# A minibinder for a Fusarium integral membrane protein

The target is an integral membrane protein from Fusarium, possibly a single domain of it.

Target sequence: MNENILHYGNQLIALVPGLIGLNLLVRPEATLQQMEYIIPSEPKARQLTRGLARVYGIRNVVIGSIGLNLSLTRDPKLINMIYLGGLAMCVTDGIVAKSVIGHGEWLHWVFAPICIAGVAANYYLS

Starting binder sequence: DDDSDDEMKEASTLTAITLIITYNAAKAIAEKAEKLGDSDDMKQVKKFAYQIMITNAILPKIVQ

Co-folded model of the target and the binder:
């Protein structure tokens, strides 16, 4: 496998949380609906929900920016950190979604095989 | 390899700071929702806030 393809793939995966975060900042209600959240109808509750979407979004933007920056180093140790951290995050987010809202866990858990593949590919080509 | 370890420490520190700040922001929103009432809509706001708070509290412990 071409090392440039792996490198660009690593960068694309690091972009995902950042792009989700930007969507949450720009279009909080639309993005939450895509994430299977129900938007409250009471005006004050709706306002607070948009605030929570933006809190969630800025977390993802910051963490995604850190991950992208580390992916640019091409350092296998740092790239493995990104994927192992991503694995922990998507598994935890899925567990919490199932526990708190009763659904939506698979929207997060589908990223776990991607993170595992990233660790394997980085090990194979390093 | 000292450079790689330093970058890991810096990334971990920035991540932890971000998780703490966003945890506290979600907590403040949950507290405001609590003061505004116990409607089904406000309970839903609190559930979303708790999801953010729980995730942000758990991730640093798992990654260590």
């Amino acid at each position: 496998m071409n090392e440039n393809i792996l490198h660009y793939g690593n960068q694309l995966i690091a972009l995902v949380p950042g792009l989700i975060g930007l969507n949450l900042l720009v279009r909080p209600e639309a993005t939450l609906q895509q994430m299977e959240y129900i938007i409250p109808s009471e005006p004050k509750a709706r306002q607070l929900t948009r605030g929570l979407a933006r809190v969630y979004g800025i977390r993802n933007v910051v963490i995604g920016s850190i991950g992208l920056n580390l992916s640019l180093t091409r350092d296998p140790k740092l790239i493995n950190m990104i994927y192992l951290g991503g694995l922990a995050m998507c598994v935890t987010d899925g567990i919490v979604a199932k526990s708190v809202i009763g659904h939506g866990e698979w929207l997060h858990w589908v990223f776990a095989p991607i993170c595992i593949a990233g660790v394997a590919a980085n090990y194979y080509l390093s | 390899d000292d450079d790689s370890d330093d970058e890991m420490k810096e990334a971990s520190t920035l991540t932890a700071i971000t998780l703490i700040i966003t945890y506290n922001a979600a907590k403040a929103i949950a507290e405001k929702a609590e003061k505004l009432g116990d409607s089904d809509d406000m309970k839903q706001v609190k559930k979303f806030a708790y999801q953010i708070m729980i995730t942000n509290a758990i991730l640093p412990k798992i990654v260590q």

Every structure and binding outcome here is a computed prediction, and none has been measured in an experiment.

## The middle of each binder helix

With Q51F in place, the binder plausibly binds the target better than the starting design does. Gln51, on the binder's second helix, hydrogen-bonds to the target's Tyr37 and rests against Val96 and Val100. Phe51 keeps the Val96 contact and trades the others for target Tyr56, Asp93, Ala97 and Ile101. A broad ring probably fills this mostly nonpolar site better than an amide, enough to outweigh both the lost bond and another that disappears between binder Thr55 and target Asp93. This candidate becomes the incumbent, the design on which the next replacements are made.

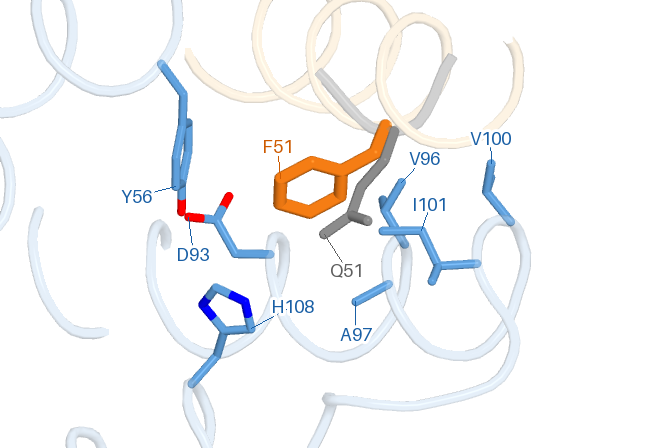
Q51F with the old side chain in gray, the new one in orange and target residues in blue, including Tyr56, Asp93, Val96, Ala97 and Ile101. The close-ups each come from a single predicted structure, whose polar contacts are dashed; the description keeps to bonds found in a majority of the models.

Against the incumbent, T22M is predicted to make a poorer binder. On the first helix, methionine touches the same target residues as threonine, Val55 and Arg59. Binder Leu14 gains a contact with target Val62, but binder Asn56 loses its hydrogen bond to Arg59. The larger side chain may disturb the arginine's placement, and Thr22 stays.

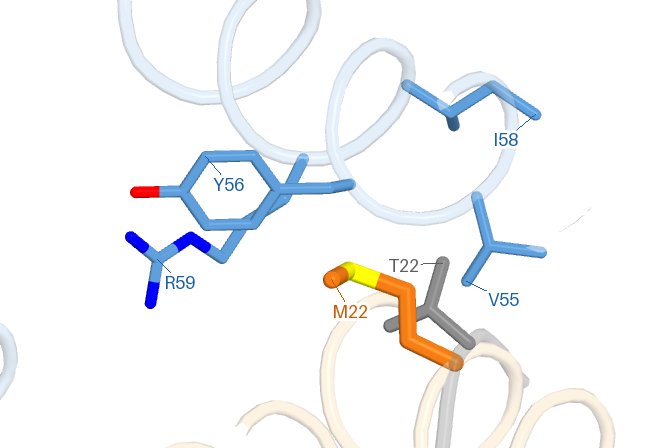
T22M beside target Val55, Tyr56, Ile58 and Arg59.

## Around the target's residues 32 to 53

For Q44R, the predicted effect on binding is neutral. Gln44, early in the binder's second helix, hydrogen-bonds to the backbone of target Ile38, whereas arginine simply lies against that loop residue. The bond seems to be worth little, or the new packing makes up for it. The incumbent stands.

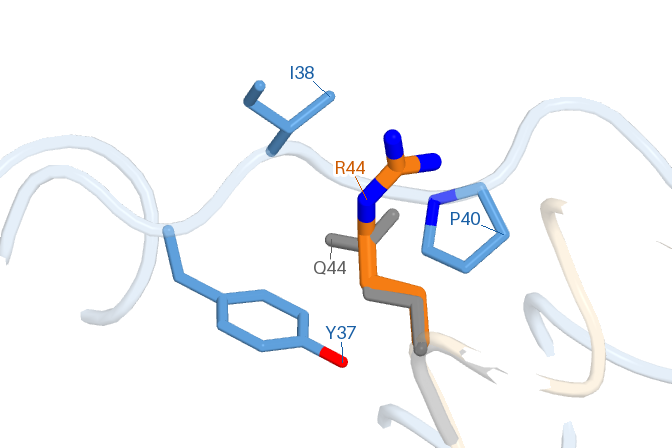
Q44R near target Tyr37, Ile38 and Pro40.

K32E likely leaves complex formation unaffected. Lys32, on the binder's first helix, leans on target Leu48 and sits near the like-charged Lys44. Glutamate removes that pairing of positive charges and keeps the Leu48 contact. The repulsion is presumably weak, and the replacement is not kept.

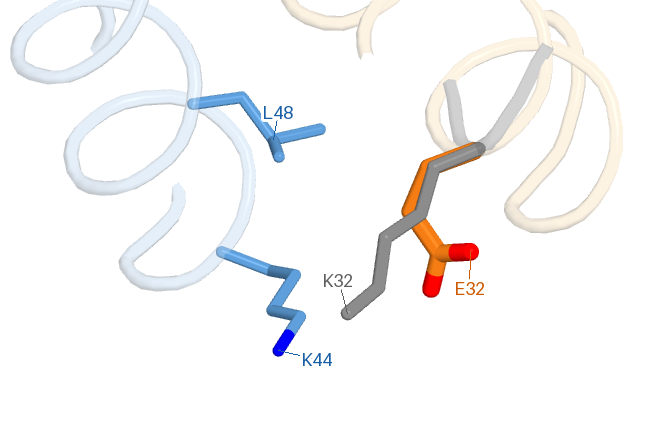
K32E with target Lys44 and Leu48.

With F48L, the binder may well bind just as before. Phe48, on the second helix, meets the target's Leu32, Tyr37, Leu52 and Ala53, and leucine reaches all but Ala53. A smaller hydrophobic side chain appears sufficient here, but with no predicted gain the incumbent keeps Phe48.

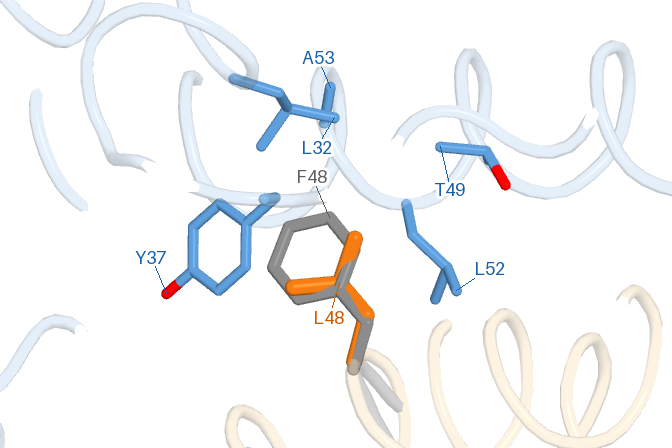
F48L among target Leu32, Tyr37, Thr49, Leu52 and Ala53.

M42L is predicted to leave binding essentially unchanged. Met42, near the start of the binder's second helix, lies against target Lys44, Ala45 and Leu48. The shorter, branched leucine touches Glu42 and Ala45 instead, while binder Ser4 picks up target Lys77. One set of contacts seems about as good as the other, and Met42 remains.

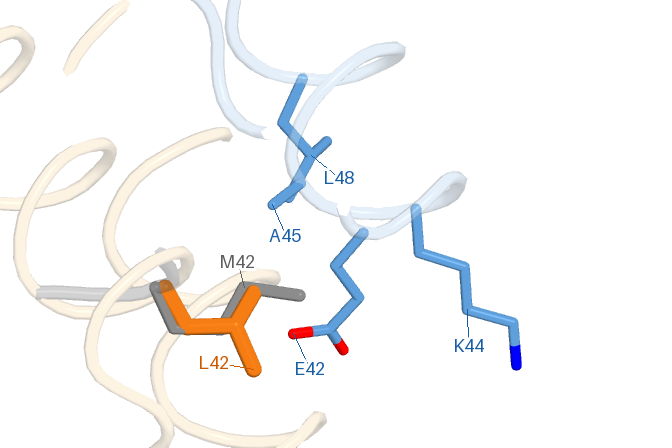
M42L beside target Glu42, Lys44, Ala45 and Leu48.

With D41G, the binder plausibly binds about as well as the incumbent. Binder Asp41 rests on the target's Pro40 and Glu42 and hydrogen-bonds to the Ser41 side chain and the backbone of Ser41 and Glu42. Glycine only grazes this region, and binder Lys32 also loses target Leu48. Why so little effect? Exposed hydrogen bonds compete with water, and removing aspartate also relieves a like-charge pairing with Glu42, so the effects may cancel. Asp41 is retained.

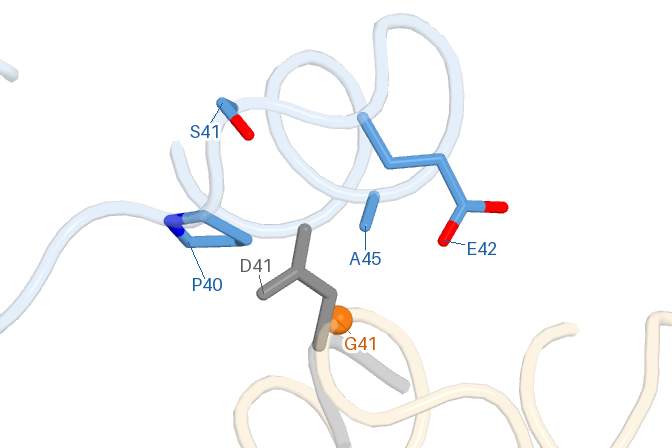
D41G next to target Pro40, Ser41, Glu42 and Ala45.

## The central face of the helix pair

Relative to the incumbent, F48M/F51K/L59R is predicted to make a far poorer binder. All three positions are on the binder's second helix. Met48 keeps target Tyr37 and adds Thr49 but gives up Leu32, Leu52 and Ala53. Lys51 holds Val96, Ala97 and Ile101 but loses Tyr56 and Asp93. Leu59 touches target Met89 and Thr92, whereas arginine finds no stable partner. Putting charges on a nonpolar face is a likely cause, though the blame cannot be divided among the replacements. None is kept.

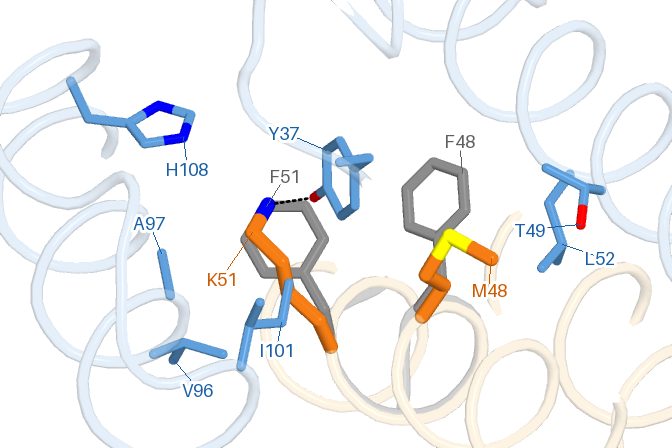
F51K and F48M with target residues including Tyr37, Thr49, Leu52, Val96, Ala97 and Ile101.

For N56Y, the prediction is strongly unfavorable. Asn56, on the binder's second helix, hydrogen-bonds to target Arg59. Tyrosine instead lies against that arginine and bonds to the backbone of target Val55. Meanwhile the binder's first helix loses contacts: Thr22 with Arg59, Ala25 with Val55 and Leu36 with Lys44. The bulky ring probably pushes that helix away, so a reasonable-looking local contact comes at a cost elsewhere. Asn56 stays.

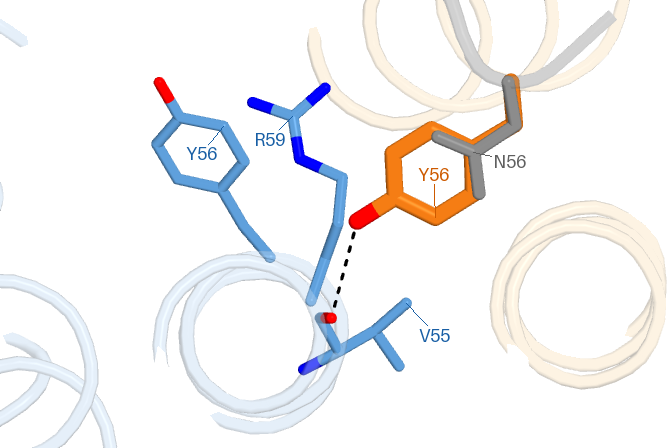
N56Y beside target Val55, Tyr56 and Arg59.

T18V/F48L/T55S likely favors complex formation. On the first helix, Val18 meets target Val62 as threonine does, but with a methyl in place of the hydroxyl. Leu48 keeps target Leu32 and Leu52 while losing Tyr37 and Ala53. Where Thr55 rests on target Asp93 and Val96, Ser55 hydrogen-bonds to Asp93. Binder Ala11 and Leu59 also gain contacts with target Met81 and Ala88, respectively. Since F48L alone is neutral, the benefit may come from the more nonpolar position 18, the restored hydrogen bond or the combination. This candidate becomes the incumbent, carrying all three replacements along with Phe51.

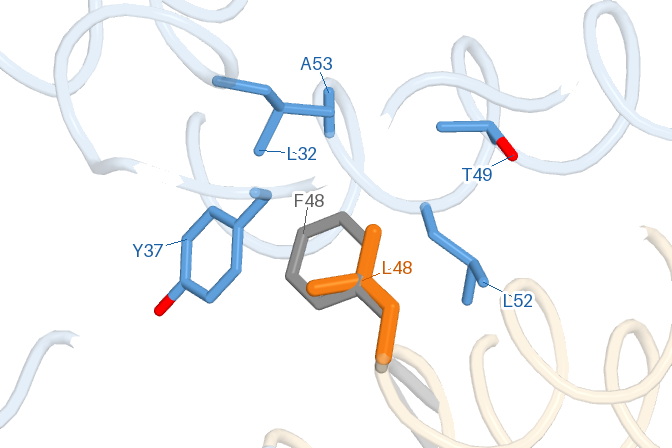
F48L with target Leu32, Tyr37, Thr49, Leu52 and Ala53.

## The rim near the target's Ile38 and Lys44

With Q44R on this new incumbent, the binder may well bind much as before. Binder Gln44 now only brushes target Ile38. Arginine lies along Tyr37 and Ile38 and makes a backbone hydrogen bond with Tyr37. These extra contacts bring no predicted advantage, perhaps because fixing a long, flexible side chain in place has its own cost. Gln44 remains.

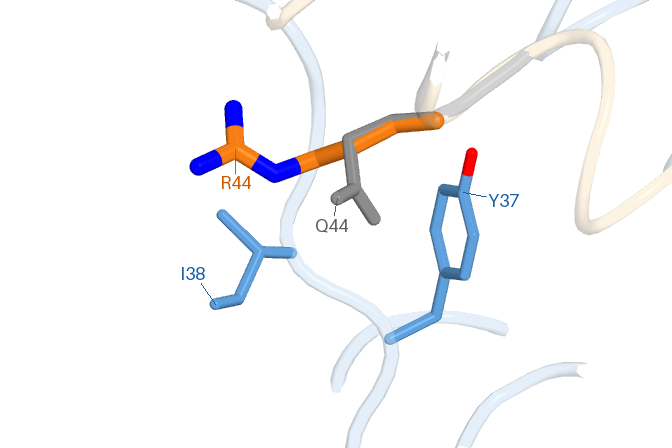
Q44R against target Tyr37 and Ile38.

E7V/L36E/Q44R is predicted to make no real difference to binding. Near opposite ends of the binder's first helix, Val7 keeps glutamate's contact with target Leu78, and Glu36 keeps leucine's contact with target Lys44. Arg44 again engages the target's Tyr37 and Ile38. These peripheral positions seem to accept quite different chemistry, although offsetting effects cannot be excluded. The incumbent is unchanged.

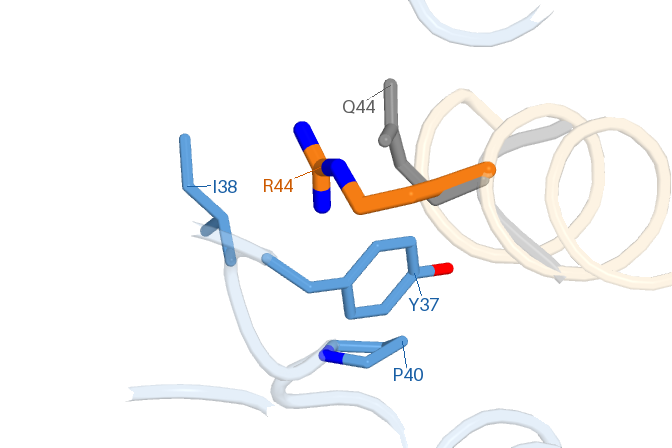
Q44R alongside target Tyr37, Ile38 and Pro40.

With K32E/L36E/Q44R, the binder plausibly binds about the same. Binder Glu32 keeps lysine's contact with target Leu48 and adds a salt bridge to target Lys44, which Glu36 touches just as Leu36 does. Arg44 rests on target Ile38 and makes its backbone hydrogen bond with Tyr37. An exposed salt bridge often yields little, because both charges are already well solvated, and that may apply here. The replacements are not carried forward.

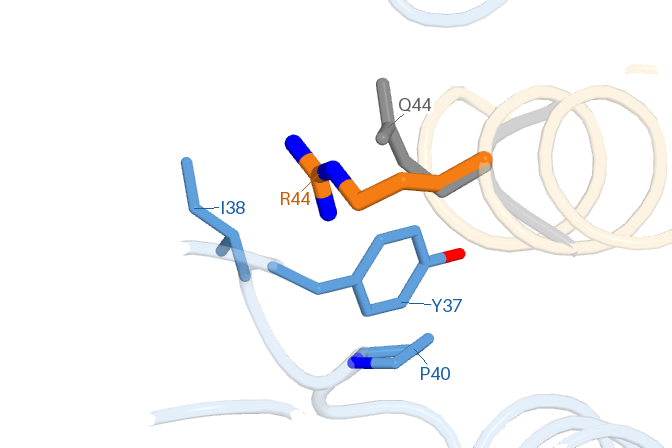
Q44R with the target's Tyr37, Ile38 and Pro40.

## The binder's N-terminus and positions farther along

Compared with the incumbent, S4D/E7K/A49E is predicted to make a poorer binder. Binder Ser4 hydrogen-bonds to target Asp75, and aspartate turns that bond into a meeting of like charges. Lys7 still touches target Leu78. On the second helix, Glu49 puts a charge against target Leu52, where alanine offers a small nonpolar surface. Binder Lys47 and Tyr50 gain contacts, while Met42 and Leu59 lose some. Either new carboxylate could be costly, but neither is tested alone. The candidate is dropped.

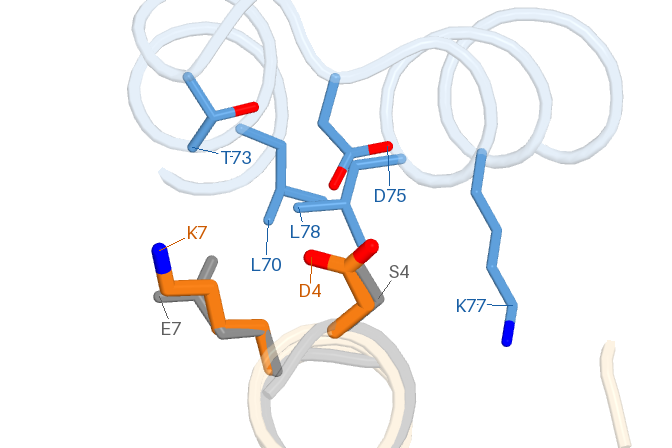
S4D and E7K near target residues including Asp75, Lys77 and Leu78.

For E7N/T22I/S39K, the computed effect on binding is unfavorable. Binder Asn7 keeps the contact with target Leu78. Ile22 adds target Ile58 to threonine's partners, Val55 and Arg59. In the binder's loop, Lys39 gives up serine's hydrogen bond to target Glu42 and finds no lasting contact, despite its opposite charge. As with T22M, the bond from binder Asn56 to target Arg59 disappears. That recurrence suggests larger residues at 22 are disruptive, though the other replacements may contribute. The incumbent stands.

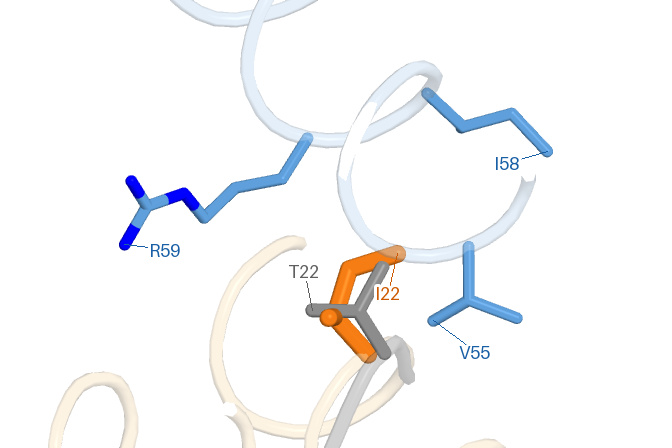
T22I beside target Val55, Ile58 and Arg59.

## Along the target's residues 92 to 101

V18T/F51E/S55T likely disfavors complex formation, and by a large margin. Binder Thr18 still meets target Val62. Glu51 touches only Val96 and Val100, abandoning the ring's contacts with target Tyr56, Asp93, Ala97 and Ile101. Thr55 rests on target Thr92 instead of bonding to Asp93, and binder Ala11, Ile54 and Leu59 lose contacts too. A carboxylate in a nonpolar site near Asp93 is a natural suspect, but the candidate also reverses two replacements from an earlier predicted gain, so the causes are entangled. It is set aside.

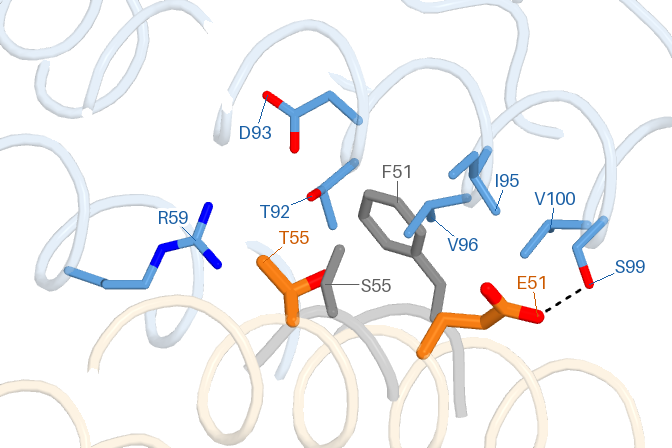
F51E and S55T with target residues including Thr92, Asp93, Val96 and Val100.

With K47Y, the binder may well bind less avidly. Lys47, on its second helix, makes only glancing contact with target Val100 and Ile101, and tyrosine merely grazes Val100. Such faint contacts do not explain the predicted decline. Lys47 stays.

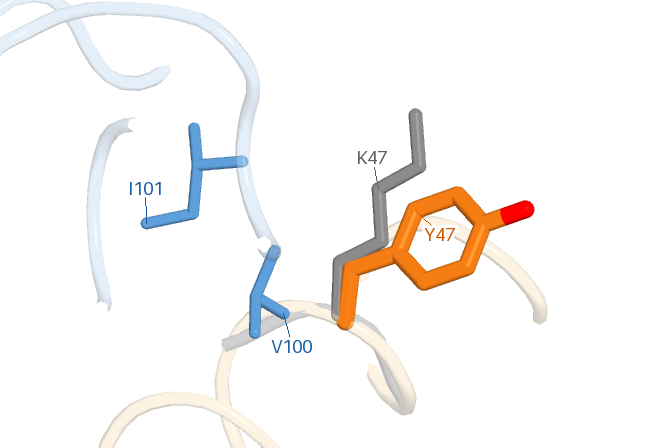
K47Y near target Val100 and Ile101.

Y50L is predicted to leave binding about where it is. Binder Tyr50, on the second helix, scarcely reaches target Val100, whereas leucine settles against it. This nonpolar contact may be too peripheral to matter, and the incumbent keeps Tyr50.

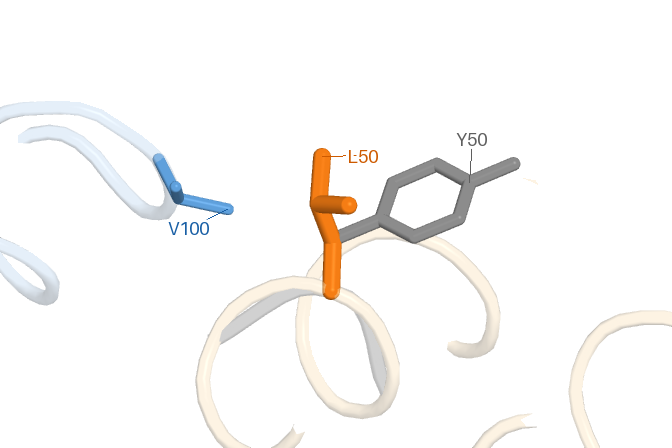
Y50L beside target Val100.

## What the target wants from a binder

The best design overall carries T18V/F48L/Q51F/T55S. It is predicted to bind far better than the starting design, with a confidently modelled interface.

Final binder sequence: DDDSDDEMKEASTLTAIVLIITYNAAKAIAEKAEKLGDSDDMKQVKKLAYFIMISNAILPKIVQ

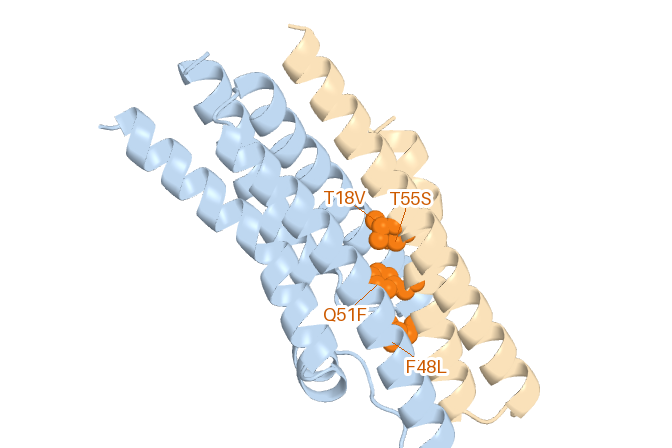
The final complex, with the target in pale blue, the binder in pale orange and side chains that differ from the start as orange spheres.

The predictions favor a largely nonpolar face with a few well-placed polar groups. The clearest preference is for phenylalanine at binder position 51, against the target's Tyr56, Asp93, Val96, Ala97 and Ile101. Position 48 accepts leucine or phenylalanine against target Leu32 and Leu52. Val18 against target Val62 and Ser55 bonded to target Asp93 are favored as part of a set, without individual credit. Near target Arg59, compact residues are preferred: threonine at binder position 22 and asparagine at 56.

The modelled interface also rests on nonpolar binder residues that are never replaced, including Met8 against target Leu78 and Met81, Ile29 against target Leu48 and Leu52, and Ile52 against target Leu52, Val55 and Tyr56. Their individual importance is untested.

The predictions argue against added bulk at binder positions 22 and 56, and against tyrosine at 47. They also discourage charges at 49, 51 and 59 and an acid facing target Asp75, although that evidence comes only from combined replacements. Binder positions 32, 36, 41, 42, 44 and 50 tolerate the changes tried, but extra contacts, hydrogen bonds and a salt bridge at these edges bring no predicted gain.